Designing a minibinder for tRNA (cytidine(34)-2'-O)-methyltransferase

The target is tRNA (cytidine(34)-2'-O)-methyltransferase from Alphaproteobacteria.

Target sequence: MNLVLFQPEIPQNTGAIIRLCSCLSVPMEIIEPCGFIMGDKRIKRVAMDYKMKNEIIRHKSWEAFYEKKRQSNKRLILFTTKVKKSFRDFNFINEDLLLFGNESSGVPERVRDKVDESVTIPIAKDARSLNISMSVAIGVSEAMRQIEAK

Starting binder sequence: GKFEKYDFKSALDFIEKFVEAANDFEEALKKKDAKEVAKLLKKLGSQALSFIKQDKDKEYNNYAKAGFMVILGQLRFDPELAEAVLKLLNQ

Predicted complex (target, then binder):
Amino acid sequence: MNLVLFQPEIPQNTGAIIRLCSCLSVPMEIIEPCGFIMGDKRIKRVAMDYKMKNEIIRHKSWEAFYEKKRQSNKRLILFTTKVKKSFRDFNFINEDLLLFGNESSGVPERVRDKVDESVTIPIAKDARSLNISMSVAIGVSEAMRQIEAK
Amino acid sequence: GKFEKYDFKSALDFIEKFVEAANDFEEALKKKDAKEVAKLLKKLGSQALSFIKQDKDKEYNNYAKAGFMVILGQLRFDPELAEAVLKLLNQ
């Protein structure tokens, strides 16, 4: 199971996610362009720690990523607030690519129309929105919980 | 009930409370307020440990662990602030 970030905008969130994936040994992919430079010293420092275990796969565009996905046996699972299906009710497998949208806009409709499945992390309506790094932590933890139980 | 506090609903309840404190933590990070960051880090750590202790089957404790790893990762993205916070916590 791999984590995929769609055009992340805030380097602090991406940095936290890189460290999380390093600690959990979760392969990570980024769909460019980002709202920051991957050469940023803060990102490079964290990415060097990750690189000791695995390489962050960088895709120049959504189209480049999607072409590779189409040629694989992997499923593209979008985490979004725009659906009612809870991630609790979804059966995650090792071939899953867990897709999270950027901080300001999530993913565009053309991306949502191409994913294999969409799920939500259900929180109360009056709760504050989930930060992307927290959303990733929760989604990856549930997917790992299910996959490790098999 | 006590038998239900280790289920998925309990994990969601933890997430909602943790997010409120995590939002305050993010604001303190932006202000570089090391004292407030240290205070909120203790609060978030206490919330995470409380949930892990209540999760007798250990089924959902990764939610709290991963959530707290993210909090630490956000702090460690600013090494100067992280060092100041660690000094306050070691007093």
């Amino acid at each position: 199971m791999n984590l995929v970030l769609f055009q992340p905008e805030i380097p602090q969130n991406t940095g936290a996610i890189i460290r999380l994936c390093s600690c959990l040994s979760v392969p990570m992919e980024i769909i460019e362009p980002c709202g920051f430079i991957m050469g940023d010293k803060r990102i490079k420092r964290v990415a060097m720690d990750y690189k000791m275990k695995n390489e962050i796969i960088r895709h120049k565009s959504w189209e480049a990523f999607y072409e590779k996905k189409r040629q694989s046996n992997k499923r593209l699972i979008l985490f979004t607030t725009k659906v009612k299906k809870s991630f609790r009710d979804f059966n995650f497998i090792n071939e899953d690519l867990l897709l999270f949208g950027n901080e300001s806009s999530g993913v565009p409709e053309r991306v949502r129309d191409k994913v294999d499945e969409s799920v939500t992390i259900p929180i109360a309506k009056d709760a504050r929105s989930l930060n992307i790094s927290m959303s990733v932590a929760i989604g990856v933890s549930e997917a790992m919980r299910q996959i490790e139980a098999k | 009930g006590k038998f239900e506090k280790y289920d998925f609903k309990s994990a969601l309840d933890f997430i909602e409370k943790f997010v409120e404190a995590a939002n305050d933590f993010e604001e303190a990070l932006k202000k570089k307020d090391a004292k407030e960051v240290a205070k909120l880090l203790k609060k978030l750590g206490s919330q995470a440990l409380s949930f892990i202790k209540q999760d007798k089957d250990k089924e959902y404790n990764n939610y709290a662990k991963a959530g707290f790893m993210v909090i630490l990762g956000q702090l460690r993205f600013d090494p100067e602030l992280a060092e100041a916070v660690l000094k306050l916590l070691n007093q």

Every structure and binding outcome described here is a computer prediction, and none has been measured.

Trial 1. The template, meaning the best design so far, is at first the starting binder. Its Y63, in helix 3, rests against target I138, S141 and E142 and hydrogen-bonds to E142. Would it bind better or worse after Y63H? Result: Much worse, by prediction. The variant has no reliable placement on the target. The shorter, more polar histidine probably cannot both cover I138 and reach E142.

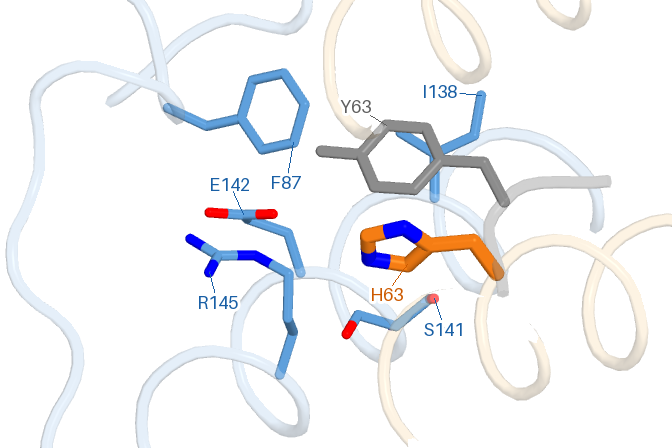
Y63H near target I138, S141 and E142, with the old side chain in gray, the new one in orange and target residues in blue. In every panel, a dashed line is a polar contact in that particular model; the text counts only contacts that most of the models share.

Trial 2. Binder G67, in helix 3, only grazes target M134 and A137. Does the G67V variant retain, exceed or fall short of the template's binding? Result: It is predicted to fall far short. No dependable complex emerges. Valine branches right beside the backbone, which suits helices poorly and may crowd the target here.

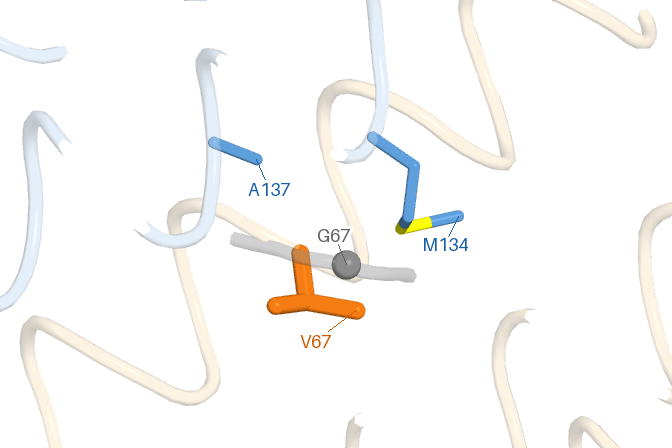
G67V with target M134 and A137.

Trial 3. Binder E26, in helix 1, makes slight contact with target N131. Would E26K disrupt binding? Result: Yes, predicted binding is severely disrupted. The binder's position becomes uncertain. So light a contact does not explain this, though the charge reversal may be unwelcome near a target loop that carries R128.

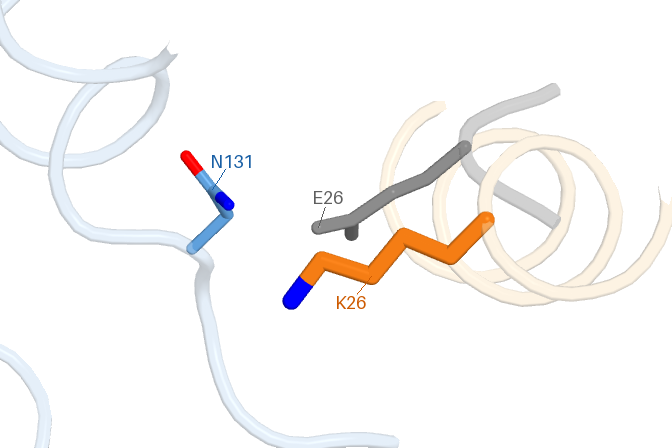
E26K beside target N131, with the variant laid onto the earlier design's pose.

Trial 4. Binder N23, in helix 1, lies against target R128. Would binding be better or worse after N23S? Result: Worse, according to the prediction. Serine still touches R128, but farther along the helix binder F8 loses target F87. The smaller side chain may support helix 1 less well against the target.

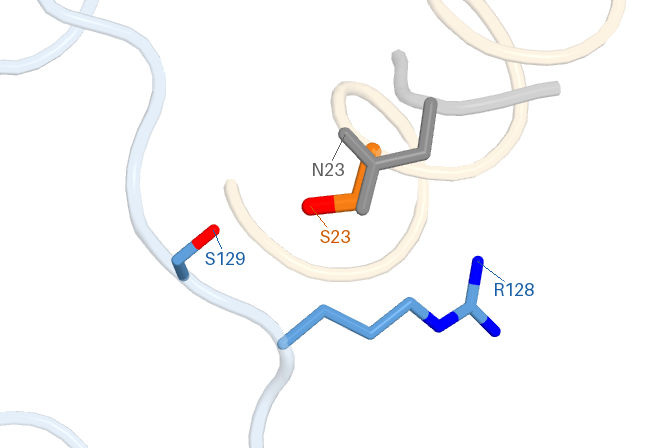
N23S with target R128 and S129.

Trial 5. Binder F77, in helix 3, nestles among target P11, Q12, G15, R42, I43 and V46. Does F77I retain, exceed or fall short of the template's binding? Result: It falls far short in the prediction. No convincing bound arrangement is found. Isoleucine is also hydrophobic, so this pocket probably needs the reach and flat shape of a ring.

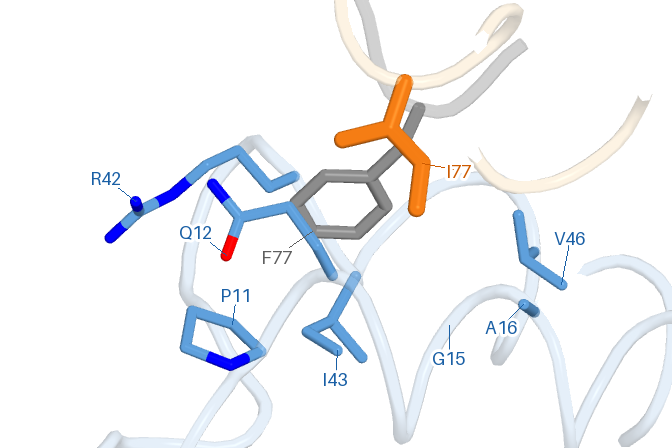
F77I among target P11, Q12, G15, R42, I43 and V46.

Trial 6. The template's G67 has only its faint contact with target M134 and A137. Would G67W disrupt binding? Result: Yes, a large loss of binding is predicted. The variant cannot be placed with confidence. Tryptophan's rigid double ring is probably too bulky for the space between helix 3 and the target.

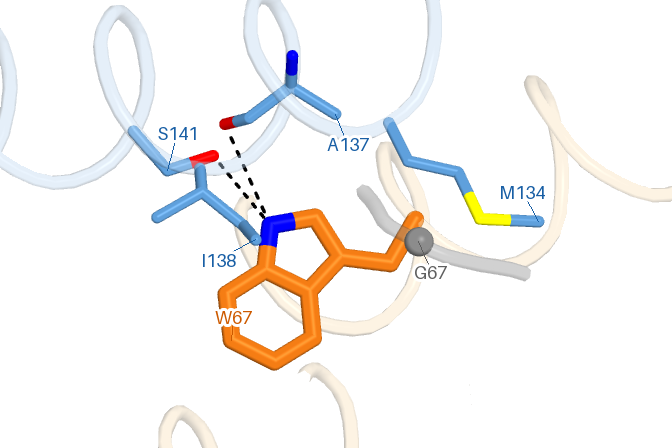
G67W with target M134, A137, I138 and S141.

Trial 7. Binder V70, in helix 3, sits against target L20 and S133. Would binding be better or worse after V70L? Result: Far worse, the model predicts. It finds no trustworthy binding position. Leucine keeps the hydrophobic character but reaches farther, which suggests a snug site with little room to spare.

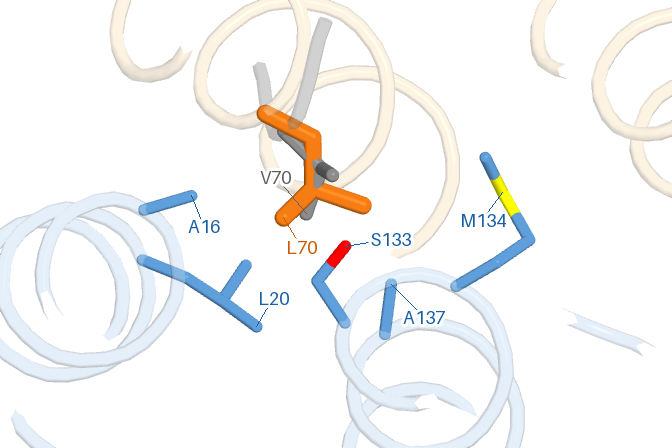
V70L with target A16, L20, S133, M134 and A137.

Trial 8. The same valine, touching target L20 and S133, now becomes serine. Does V70S retain, exceed or fall short of the template's binding? Result: It is expected to fall well short. Again the complex is poorly defined. Small, polar serine probably leaves a gap beside L20. Together with V70L, this suggests that both size and nonpolar character matter here.

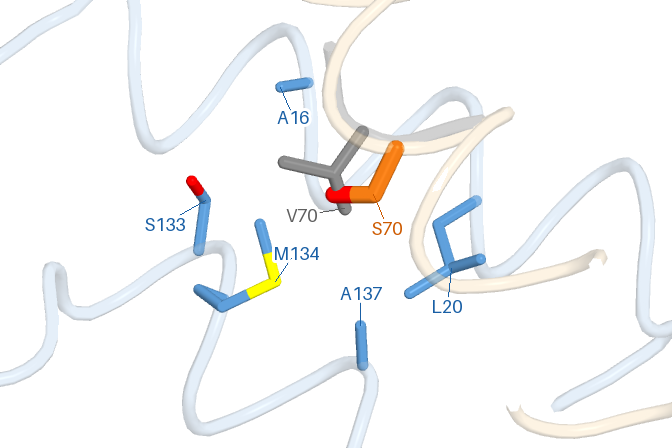
V70S near target L20, S133 and M134, with the variant laid onto the earlier design's pose.

Trial 9. Binder E16, in helix 1, contacts target I123 and A124 and hydrogen-bonds to the A124 backbone. Would E16P disrupt binding? Result: Yes, modelled binding suffers badly. Proline merely brushes A124, and binder F8, L12 and Y60 lose target F87, P122 and R145, respectively. Binder N23 gains a hydrogen bond to the target S129 backbone, while binder E59 pairs with target R88 but also nears the like-charged E142. Proline removes the side-chain hydrogen bond and probably distorts the helix.

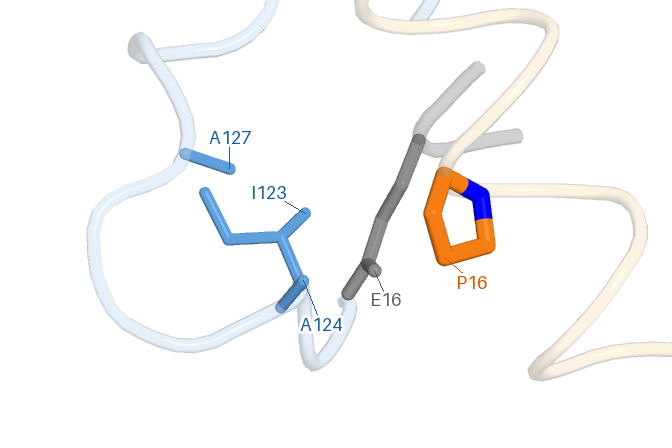
E16P with target I123, A124 and A127.

Trial 10. Binder Y60, in the loop before helix 3, leans on target R145. Would binding be better or worse after Y60L? Result: Considerably worse, as computed. Leucine makes no lasting contact with the target, and binder F8, E16 and N23 lose their contacts with target F87, I123 and R128, respectively. An aromatic ring can lie against arginine's flat, charged end, and losing that support may shift the whole binder.

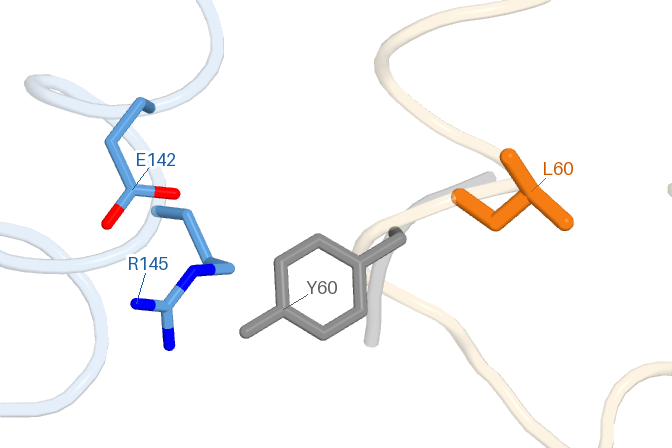
Y60L with target E142 and R145.

Trial 11. Binder Q74, in helix 3, hydrogen-bonds through its side chain to target N13 and S133. It also touches target Q12 and bonds to it through the backbone. Does Q74L retain, exceed or fall short of the template's binding? Result: Predicted binding falls far short. No credible docked structure remains. Leucine cannot replace the amide's hydrogen bonds and probably leaves polar target groups covered without partners.

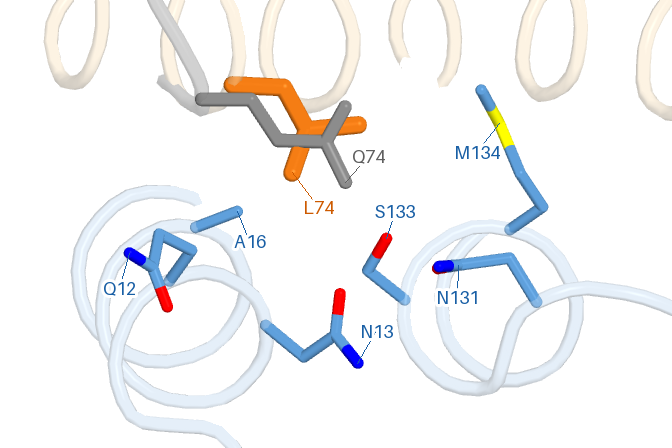
Q74L with target Q12, N13, A16 and S133.

Trial 12. Binder A22, in helix 1, only just reaches target M134. Would A22F disrupt binding? Result: No, it enhances predicted binding. Phenylalanine rests against target N131 and M134, and binder Q74 gains contact with target A16. The ring probably fills space that alanine leaves empty and buries more of the nonpolar methionine. The A22F variant becomes the template.

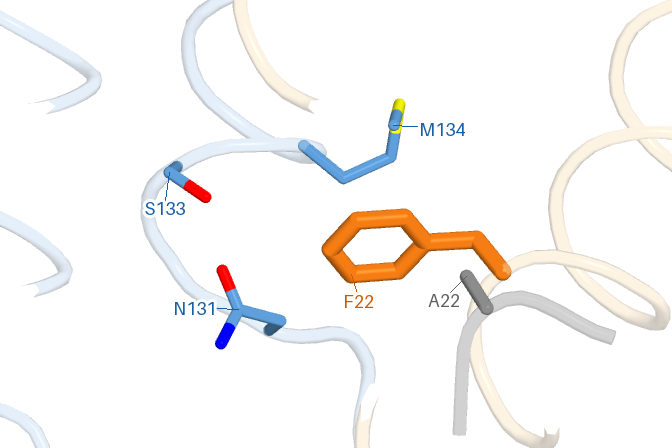
A22F with target N131, S133 and M134.

Trial 13. In this template, binder F77 contacts target P11, Q12 and R42, and its backbone hydrogen-bonds to target R45. Would binding be better or worse after F77E? Result: Much worse, in the model. The binder has no well-defined position. Although the nearby arginines could offer salt bridges, glutamate probably cannot replace the ring's packing and is costly to bury.

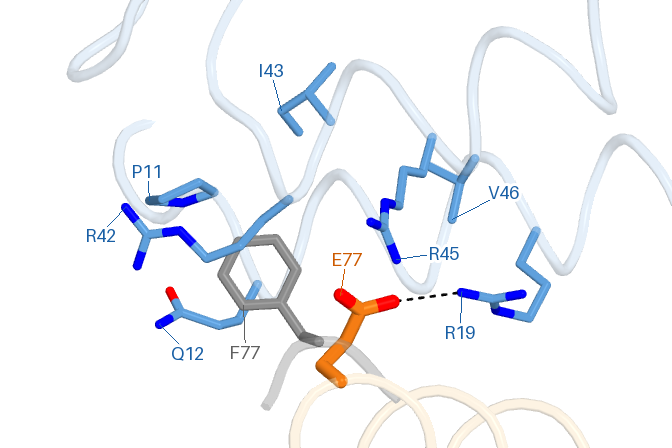
F77E among target P11, Q12, R19, R42 and R45.

Trial 14. Binder G67 still makes only glancing contact with target M134 and A137. Does G67M retain, exceed or fall short of the template's binding? Result: It is predicted to exceed it. Methionine lies against target M134 and I138, and binder F77 regains target G15. Binder V70 loses target L20, binder R76 loses a salt bridge to target D49, and the F77 backbone bond to R45 goes. Unbranched, flexible methionine can probably thread into a space that valine and tryptophan cannot fit, although those two were tried without F22. The template now carries A22F and G67M.

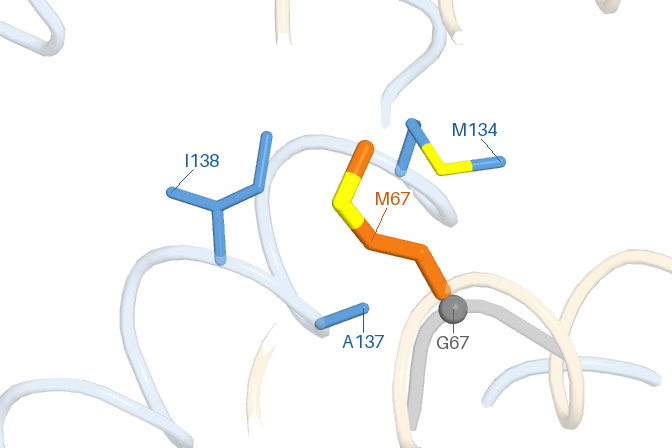
G67M with target M134, A137 and I138.

Trial 15. Binder K5, in the loop before helix 1, has no persistent contact with the target. Would K5E disrupt binding? Result: No, predicted binding looks undisturbed. Glutamate makes no lasting contact either, so this position probably faces solvent, where charge matters little. The substitution is not carried forward.

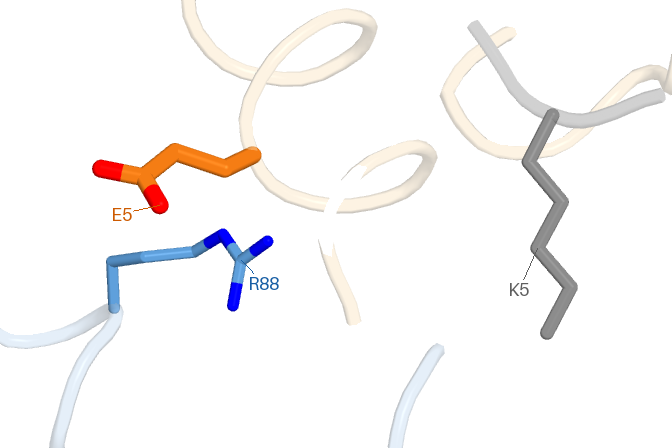
K5E and target R88, with the old binder laid onto the new pose.

Trial 16. Binder F77 now contacts target P11, Q12, G15, R42 and I43. Would binding be better or worse after F77Y? Result: Neither, it is predicted to be similar. Tyrosine keeps P11, Q12 and R42, hydrogen-bonds to R42 and restores the backbone bond to R45, but gives up G15 and I43. Binder Y60 also loses a hydrogen bond to target R88, and binder Y63 loses target F87. The retained ring probably preserves the fit, with gains and losses roughly cancelling. The template keeps F77.

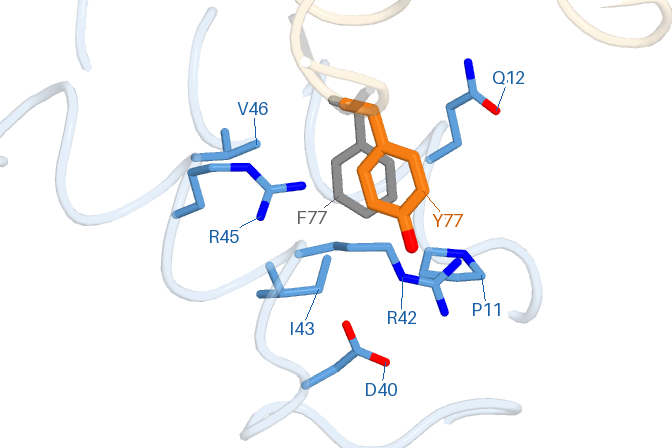
F77Y among target P11, Q12, R42, I43 and R45.

Trial 17. Binder L12, in helix 1, touches target P122 and I123. Does L12M retain, exceed or fall short of the template's binding? Result: It retains it, by prediction. Methionine keeps both contacts and adds target F87 without a clear benefit. This patch seems to accept either nonpolar side chain, and the template keeps L12.

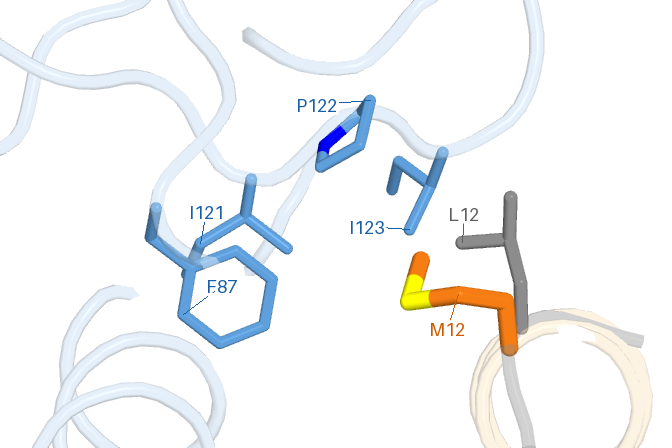
L12M with target F87, P122 and I123.

The best design overall is the starting binder with A22F and G67M. It is predicted to bind far better than the start, with a confidently modelled interface.

Final binder sequence: GKFEKYDFKSALDFIEKFVEAFNDFEEALKKKDAKEVAKLLKKLGSQALSFIKQDKDKEYNNYAKAMFMVILGQLRFDPELAEAVLKLLNQ

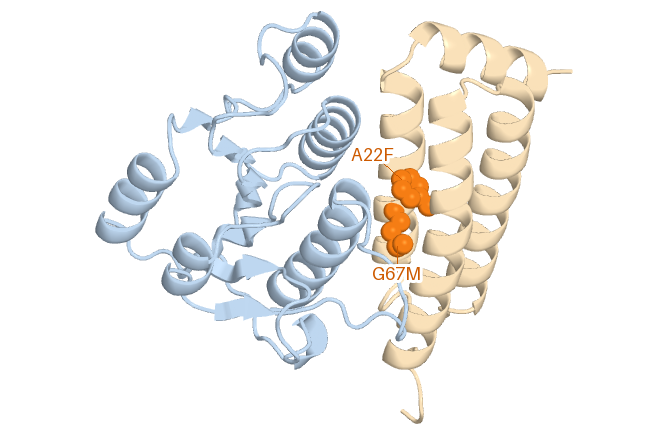
The final complex, with the target in pale blue, the binder in pale orange and the side chains that differ from the start as orange spheres.

The predictions favor a binder whose helices 1 and 3 enclose target M134 and I138 with nonpolar side chains. Both improvements add contact at M134, through an aromatic ring at binder position 22 and a slender methionine at 67. Binder I15, F18 and V19, which are not varied here, extend this surface across target I138, M134 and L130.

Around this core, the predictions favor phenylalanine or tyrosine at binder position 77 for the pocket by target P11, Q12 and R42, and valine at 70 against target S133 and M134. Tyrosine suits position 63, where it covers target I138 and bonds to E142, and position 60, against target R145. Hydrogen-bonding side chains suit the polar sites: binder Q74 for target N13 and S133, E16 for the target A124 backbone, and E26 for target N131. Position 12 takes leucine or methionine, and position 5 either lysine or glutamate.

The predictions disfavor replacing the rings at 60 and 77 with nonaromatic side chains, or the tyrosine at 63 with histidine. They also argue against valine or tryptophan at 67, leucine or serine at 70, leucine at 74, proline at 16, serine at 23 and lysine at 26.